Scientist: The target is an Hsp20/alpha crystallin family protein from the Bacteroidota/Chlorobiota group.

Target sequence: MMKQNDEWLKTIEEVAGRIKDFIKANVQVDIDGDSPSPATATSSYPPMSVYYDADGFHIAAELPGMAKQDIAISLTDDGKVEISGNKGDGIDTNRAVVQLNDRYVGEFRRQVHLPKGLELDTASATASYTDGILRILIPRQAAPSKTGTTISID

Starting minibinder: QSEEEALKRFAKLFEILSDFYNRAEYRYEKAKKEGNPKEAEREKRALDQLDELFGEFLKAFRMFLQ

Predicted complex (target, then binder):
């Protein structure tokens, strides 16, 4: 619909402007500095992509060589998704000499913040683990239809 | 085309918001651990502002997806 198209364009431009204002008010040096994007220097395991699309909030974590029952996913009280586990290497050092060992081995624990403003339905979160990739989807909450809708009582 | 350009703009804004949020959250947690309530309050205010911006982002994105 033409009016809906115009409304989201106006809204996204307003959001972009407010982000620019936020940066000016809250960033001392890096608005147009040498760094193309502000990044934390911490690297941690597992590698992952975090993105948001029409279906909701997604996490795709590279966790090859694990059994899915050894991967734990929890939603913390402070609004984070935590991915944790303990990754073995499958090498019996009593029966092998190791020339190269670059794979990650050991405990891992990584958290991803769920911004409150995205209105996510954490109760409907799902996860799958296929081809060594853990994929978590947290859907968007359904938009309210109207004020005055009767609320169902369980 | 026009939808592709819009999707790229949404993706860029989401990336920017997420990056600043992660940085502010790190500084907030650090200020709390160091017992620096002035710094913690400043970062909490920034997190609240970023949460509002995420809400506006969601509003625009919902309209685009219809």
């Amino acid at each position: 619909m033409m009016k809906q198209n115009d409304e989201w364009l106006k809204t996204i431009e307003e959001v972009a402007g407010r982000i620019k204002d936020f940066i000016k008010a809250n960033v001392q040096v890096d608005i147009d500095g040498d760094s193309p994007s502000p990044a934390t220097a911490t690297s941690s395991y597992p590698p992952m992509s975090v993105y948001y699309d029409a279906d909701g909030f997604h996490i795709a974590a590279e966790l090859p060589g694990m059994a899915k029952q050894d991967i734990a996913i929890s939603l913390t009280d402070d609004g984070k998704v935590e991915i944790s586990g303990n990754k073995g290497d499958g090498i019996d050092t009593n029966r092998a000499v190791v020339q190269l060992n670059d794979r990650y081995v050991g405990e891992f624990r990584r958290q991803v913040h769920l911004p409150k403003g995205l209105e996510l339905d954490t109760a409907s979160a799902t996860a799958s683990y296929t081809d060594g990739i853990l994929r978590i989807l947290i859907p968007r909450q359904a938009a309210p239809s109207k004020t005055g809708t009767t609320i169902s009582i369980d | 085309q026009s939808e592709e350009e819009a999707l790229k703009r949404f993706a860029k804004l989401f990336e920017i918001l997420s990056d600043f949020y992660n940085r502010a959250e790190y500084r907030y947690e650090k200020a709390k651990k160091e017992g620096n309530p002035k710094e913690a309050e400043r970062e909490k205010r920034a997190l609240d502002q970023l949460d509002e911006l995420f809400g506006e982002f969601l509003k625009a994105f919902r309209m685009f997806l219809q």

Colleague: All structures and binding effects here are computed predictions, not measurements.

Scientist: How would Gly55Asp, in the binder's second helix, change the interaction with the target?

Colleague: It is predicted to weaken it. Gly55 makes a backbone hydrogen bond with the target's Gly117, and the variant cannot be placed reliably on the target. So close an approach may leave little room for a charged side chain. Gly55 stays.

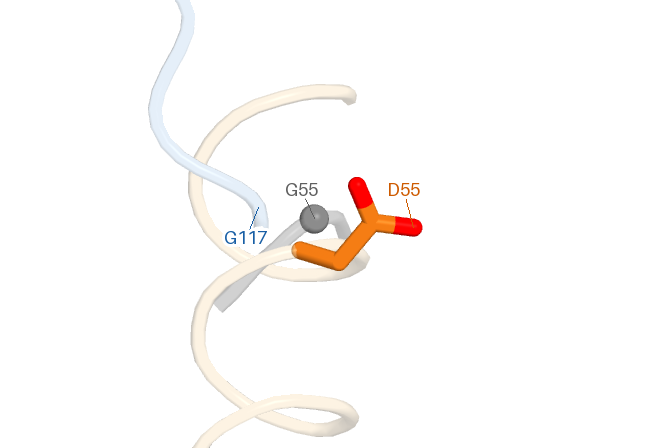
Gly55Asp near the target's Gly117, with the old side chain in gray, the new one in orange and target residues in blue. Only one of the repeated predictions is pictured each time, with dashes for its possible hydrogen bonds; only those that persist from model to model count as bonds in the text.

Scientist: Is the interaction likely to be reinforced by Gln49Glu?

Colleague: No, it is likely left as is. Gln49, in the second helix, rests on the target's Phe22 and hydrogen-bonds to its Asn26. Glutamate is similar in shape, which may explain the tolerance, though its contacts are uncertain. The starting sequence remains the working design.

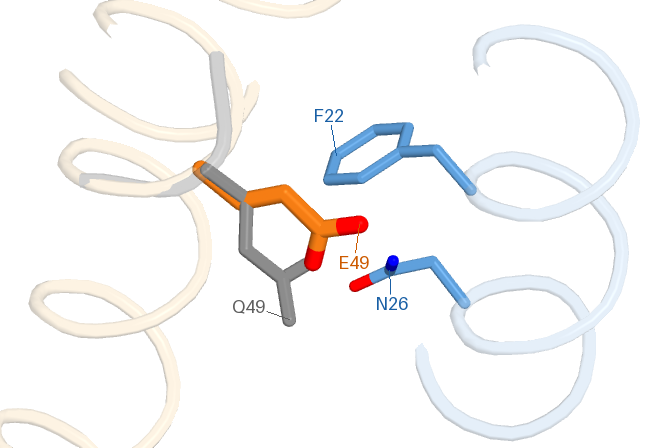
Gln49Glu with the target's Phe22 and Asn26.

Scientist: Is the variant with Ala60Phe and Met63Phe a stronger binder?

Colleague: No, it is predicted to be weaker. Late in the second helix, Ala60 lies against the target's Thr11 and Ile12, and Met63 against its Glu7 and Trp8. The variant has no dependable bound arrangement. Either ring might crowd that target helix, and neither is kept.

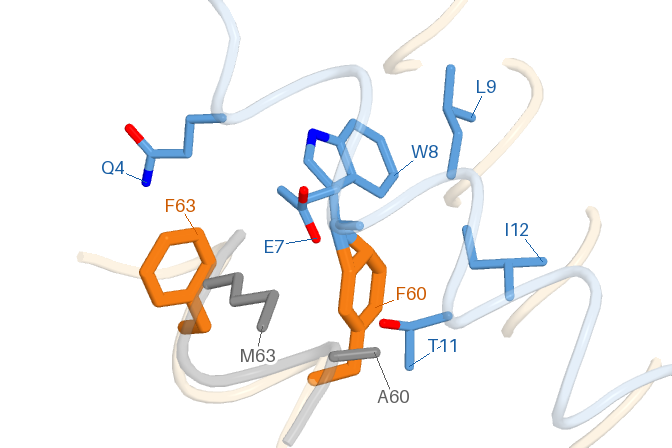
Ala60Phe and Met63Phe near the target's Glu7, Trp8, Thr11 and Ile12.

Scientist: What would Leu17Tyr with Leu50Phe do to the interaction?

Colleague: They are expected to weaken it. The leucines, one from each helix, meet the target's Ile19 and Phe22 respectively. How the variant sits is unclear, but aromatic rings may fit this hydrophobic patch less well. Both leucines stay.

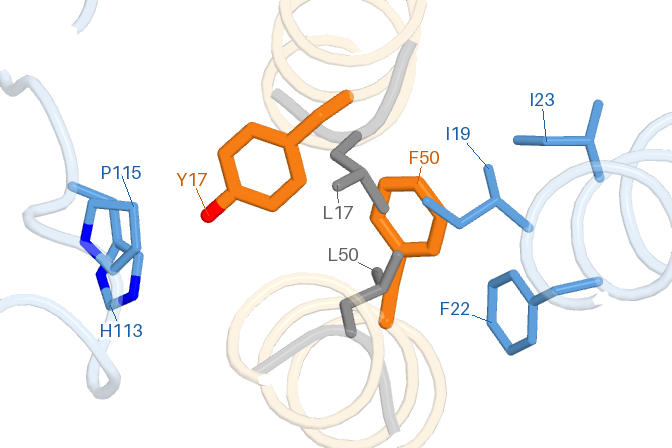
Leu17Tyr and Leu50Phe near the target's Ile19, Phe22 and Ile23.

Scientist: Are Phe14Tyr, Phe20Leu and Glu56Met likely to reinforce it?

Colleague: Yes, likely so. In the first helix, Tyr14 still touches the target's Tyr52 and Leu118 but leaves its Phe57. Leu20 keeps the target's Phe22 and Ile23 while giving up Val27. In the second helix, Met56 trades a salt bridge with the target's Arg18 for packing along Glu14, Val15 and Arg18. A flexible nonpolar chain may suit that surface, but the credit belongs to the set, which enters the working design.

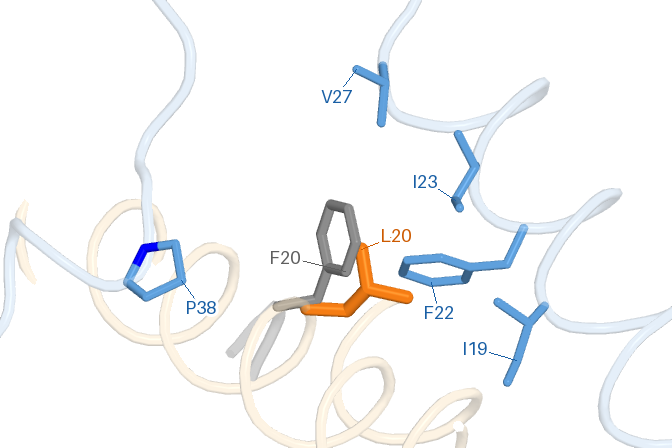
Phe20Leu with the target's Ile19, Phe22, Ile23 and Val27.

Scientist: Does the variant with Tyr21Lys and Ala46Tyr bind more strongly?

Colleague: No, its predicted binding is much weaker. The binder's Tyr21 packs against and hydrogen-bonds to the target's His113, while Ala46 touches the target's Phe22. No trustworthy placement emerges for the variant. Losing one ring or wedging in the other could be responsible, and both substitutions are dropped.

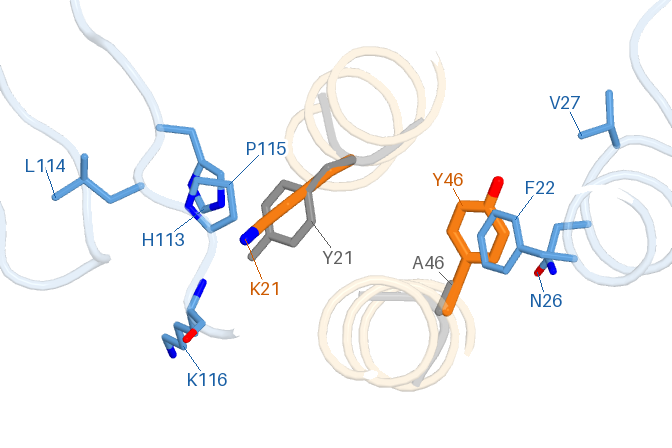
Tyr21Lys and Ala46Tyr laid onto the earlier design's pose, near the target's Phe22 and His113.

Scientist: How would Leu17Ala, Arg23Gln and Phe64Met affect the interaction?

Colleague: They are predicted to weaken it greatly. Leu17 covers the target's Ile19, Arg23 lies along its Ser35 and Pro36, bonding to the proline's backbone, and Phe64 meets its Met2 and Trp8. The new contacts are uncertain. Reduced hydrophobic cover is a plausible cause, though no single substitution is isolated. The working design stands.

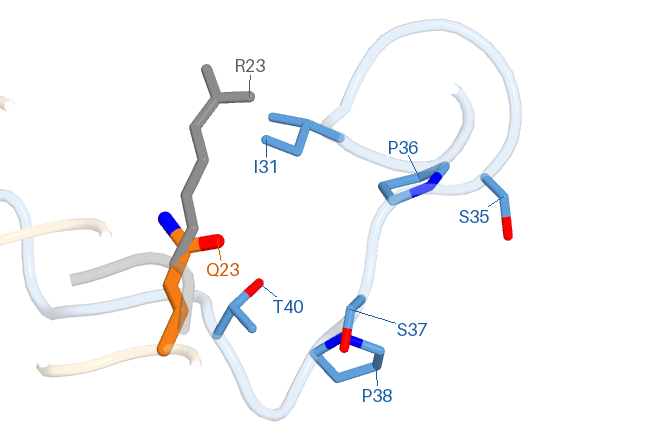
Arg23Gln near the target's Ser35, Pro36 and Thr40.

Scientist: Is Leu58Phe likely to reinforce the interaction?

Colleague: Yes, the predicted gain is large. Leu58, in the second helix, touches the target's Tyr52, Leu118 and Glu119. With phenylalanine the binder shifts, and the ring settles on the target's His113, Leu114 and Pro115, where a strand runs into a loop.

The binder's Tyr14 now reaches the target's Val50 and hydrogen-bonds to the His113 backbone. Its Tyr21 switches hydrogen-bond partners from His113 to the target's Lys80, which loses its salt bridge to the binder's Glu25. The flat ring seems to favor a better seating of the whole binder, and it joins the working design.

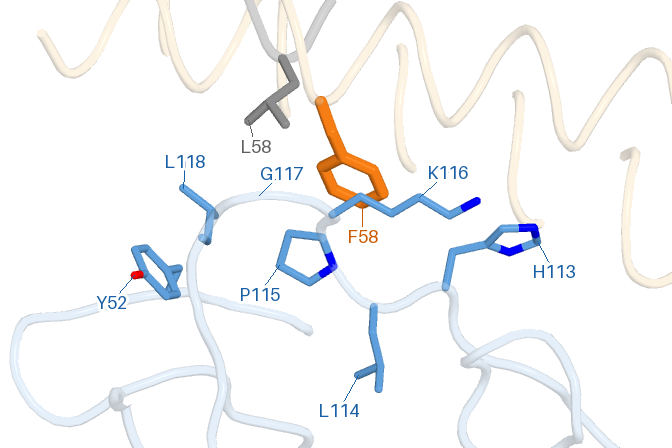
Leu58Phe with the target's Tyr52, His113, Leu114, Pro115 and Leu118.

Scientist: Is the variant with Phe10Met, Ile16Val and Leu53Ala a stronger binder?

Colleague: No, it is modelled as weaker. Met10 keeps the phenylalanine's partners, the target's Trp8 and Ile12, and Val16 actually engages the target's Ile19 more than isoleucine does. But Leu53 lies on the target's Arg18 and Ile19, whereas alanine only grazes Val15 and Arg18. Lost bulk there or at position 10 may be the cost. None is retained.

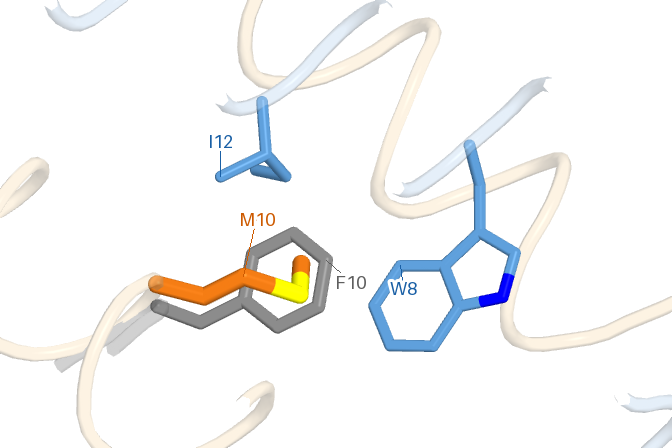
Phe10Met with the target's Trp8 and Ile12.

Scientist: How would Tyr14Ala, Tyr26Asp and Phe57Tyr change the interaction?

Colleague: They are expected to weaken it sharply. Ala14 loses the target's Val50 and the bond to its His113 backbone, and Asp26 loses its Thr42. The binder's Tyr57 still meets the target's Ile12. The binder also shifts, pulling its Tyr21 off the target's Lys80 and Gln111. New salt bridges apparently cannot make up for the lost packing, so the working design is unchanged.

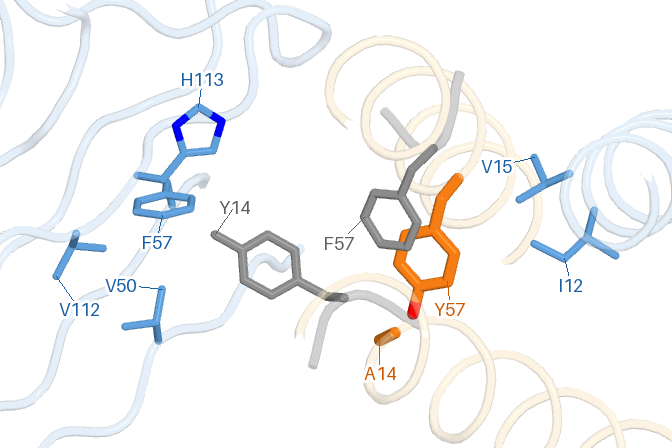
Tyr14Ala and Phe57Tyr near the target's Ile12, Val50 and His113.

Scientist: Are Gln1Met and Glu25Leu likely to reinforce it?

Colleague: Yes, likely reinforced. Gln1 has no lasting contact, and methionine only brushes the target's Trp8 and Leu9. Position 25, in the first helix, exchanges a salt bridge with the target's Arg109 for packing against Arg109 and Gln111. Those long polar side chains have hydrocarbon stems that leucine can cover, which may explain the gain. The binder's Tyr26 also reaches the target's Ala39, and its Lys33 pairs with the target's Glu107. Both substitutions are carried forward, their separate effects unknown.

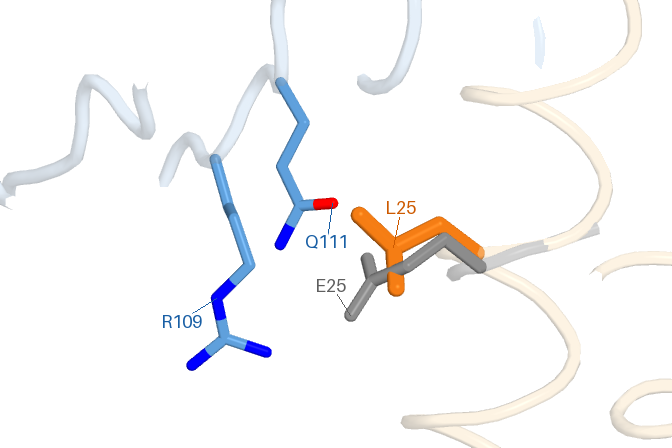
Glu25Leu with the target's Arg109 and Gln111.

Scientist: Does the variant with Tyr21Phe and Arg27Asn bind more strongly?

Colleague: No, it is predicted to bind about as well. Phe21 gives up hydrogen bonds to the target's Lys80 and Gln111 but still packs against them and His113. Position 27 has no stable contact either way. The ring at 21 therefore seems to matter more than its hydroxyl. The working design stays.

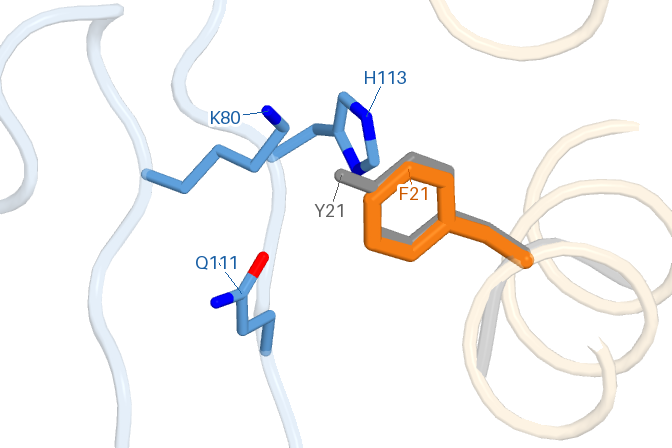
Tyr21Phe with the target's Lys80, Gln111 and His113.

Scientist: What would Arg62Asn do to the interaction?

Colleague: It likely wouldn't change it. Near the end of the second helix, both residues hydrogen-bond to the backbone of the target's Lys116 and touch its Gly117, and asparagine adds Leu118. A hydrogen-bond donor seems sufficient without the charge. Arg62 remains.

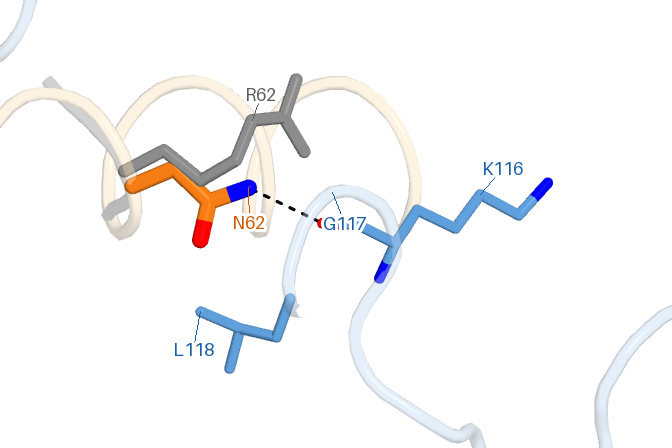
Arg62Asn with the target's Lys116, Gly117 and Leu118.

Scientist: Is the interaction likely to be reinforced by Ala6Leu and Gln49Trp?

Colleague: No, it is likely to be badly undermined. Position 6 still touches the target's Trp8, and position 49 its Phe22, while the binder's Arg9 loses its salt bridge to the target's Glu13. The added bulk may be awkward, but the contacts do not explain so large a drop. Neither is adopted.

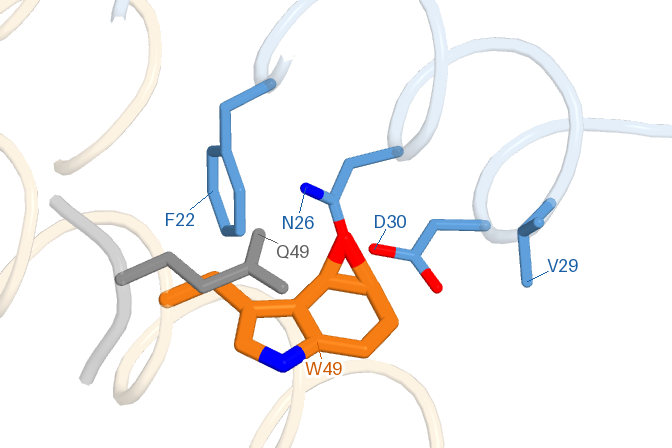
Gln49Trp near the target's Phe22 and Asn26.

Scientist: Is the variant with Leu17Gly, Phe58Glu and Phe64Glu a stronger binder?

Colleague: No, it is predicted to be far weaker. Gly17 hardly reaches the target's Ile19, and Glu64 only skims its Trp8. Glu58 leaves the target's His113 and Leu114, lying against Pro115 and Lys116 instead. Stripping hydrophobic side chains from these patches is the probable cause, and glycine may also loosen the first helix. All are discarded.

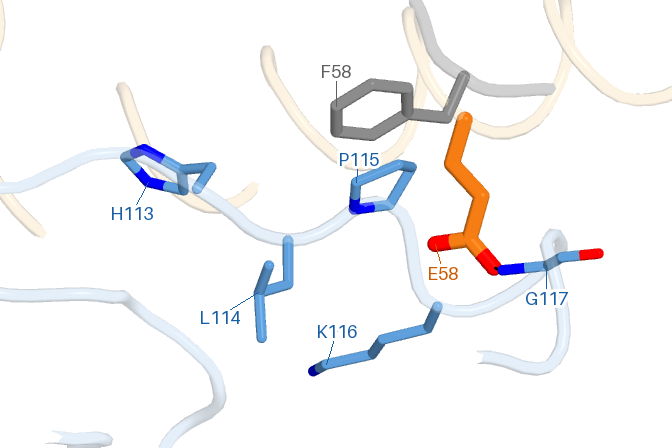
Phe58Glu with the target's His113, Leu114, Pro115 and Lys116.

Scientist: How would Glu3Asp and Glu15Lys change the interaction?

Colleague: They likely wouldn't change it. Neither first-helix position holds a contact before or after. The binder's Asp19 gains a salt bridge to the target's Arg110, while its Lys33 loses the one to Glu107. The working design is kept.

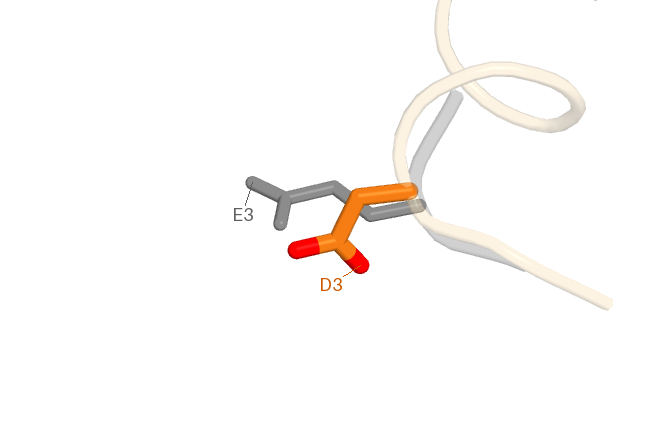
Glu3Asp, with no target residue close enough to be drawn.

Scientist: Are Arg23Ala, Glu29Asp and Gln49Glu likely to reinforce it?

Colleague: No, it is likely left about as is. Ala23 loses arginine's hydrogen bond and packing with the target's Thr40 and only grazes its Ser43. Asp29 preserves the salt bridge to the target's Arg109, and Glu49 stays on its Phe22. Arg23 appears dispensable in this setting, but the substitutions are not taken up.

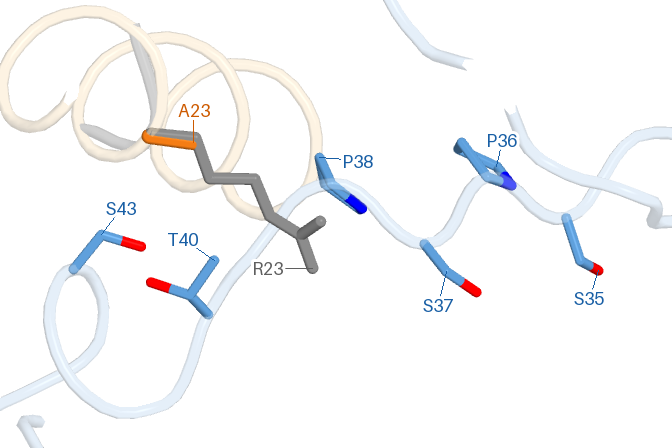
Arg23Ala near the target's Thr40 and Ser43.

Scientist: Which design is best overall?

Colleague: The one carrying Gln1Met, Phe14Tyr, Phe20Leu, Glu25Leu, Glu56Met and Leu58Phe. It has a confidently modelled interface and is predicted to bind far better than the start.

Final sequence: MSEEEALKRFAKLYEILSDLYNRALYRYEKAKKEGNPKEAEREKRALDQLDELFGMFFKAFRMFLQ

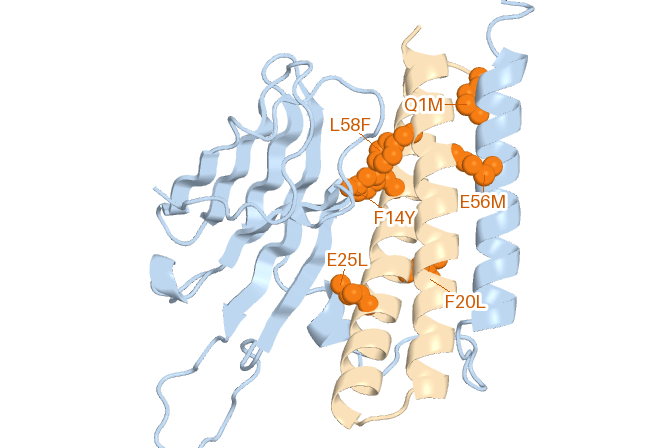
The final complex, with the target in pale blue, the binder in pale orange and side chains that differ from the start as orange spheres.

Scientist: So what does this target want from a binder?

Colleague: The predictions favor hydrophobic cover along the target's helix from Trp8 to Ile23, supplied by the binder's Phe10, Leu13, Leu17, Leu20, Leu50, Leu53, Met56, Phe57 and Phe64. They also favor aromatic rings at binder positions 14, 21 and 58, around the target's His113. Phe58 has the clearest support, as a large gain from a lone substitution.

Nonpolar chains at binder positions 25 and 56 appear in improved variants in place of salt bridges, while positions 3, 15, 23, 27 and 62 tolerate some change. The predictions argue against shrinking or charging the main packing residues, and against aspartate at 55, at least in the starting arrangement. They also discourage extra bulk at binder positions 6, 17, 46, 49, 50, 60 and 63, though that evidence comes only from combined substitutions.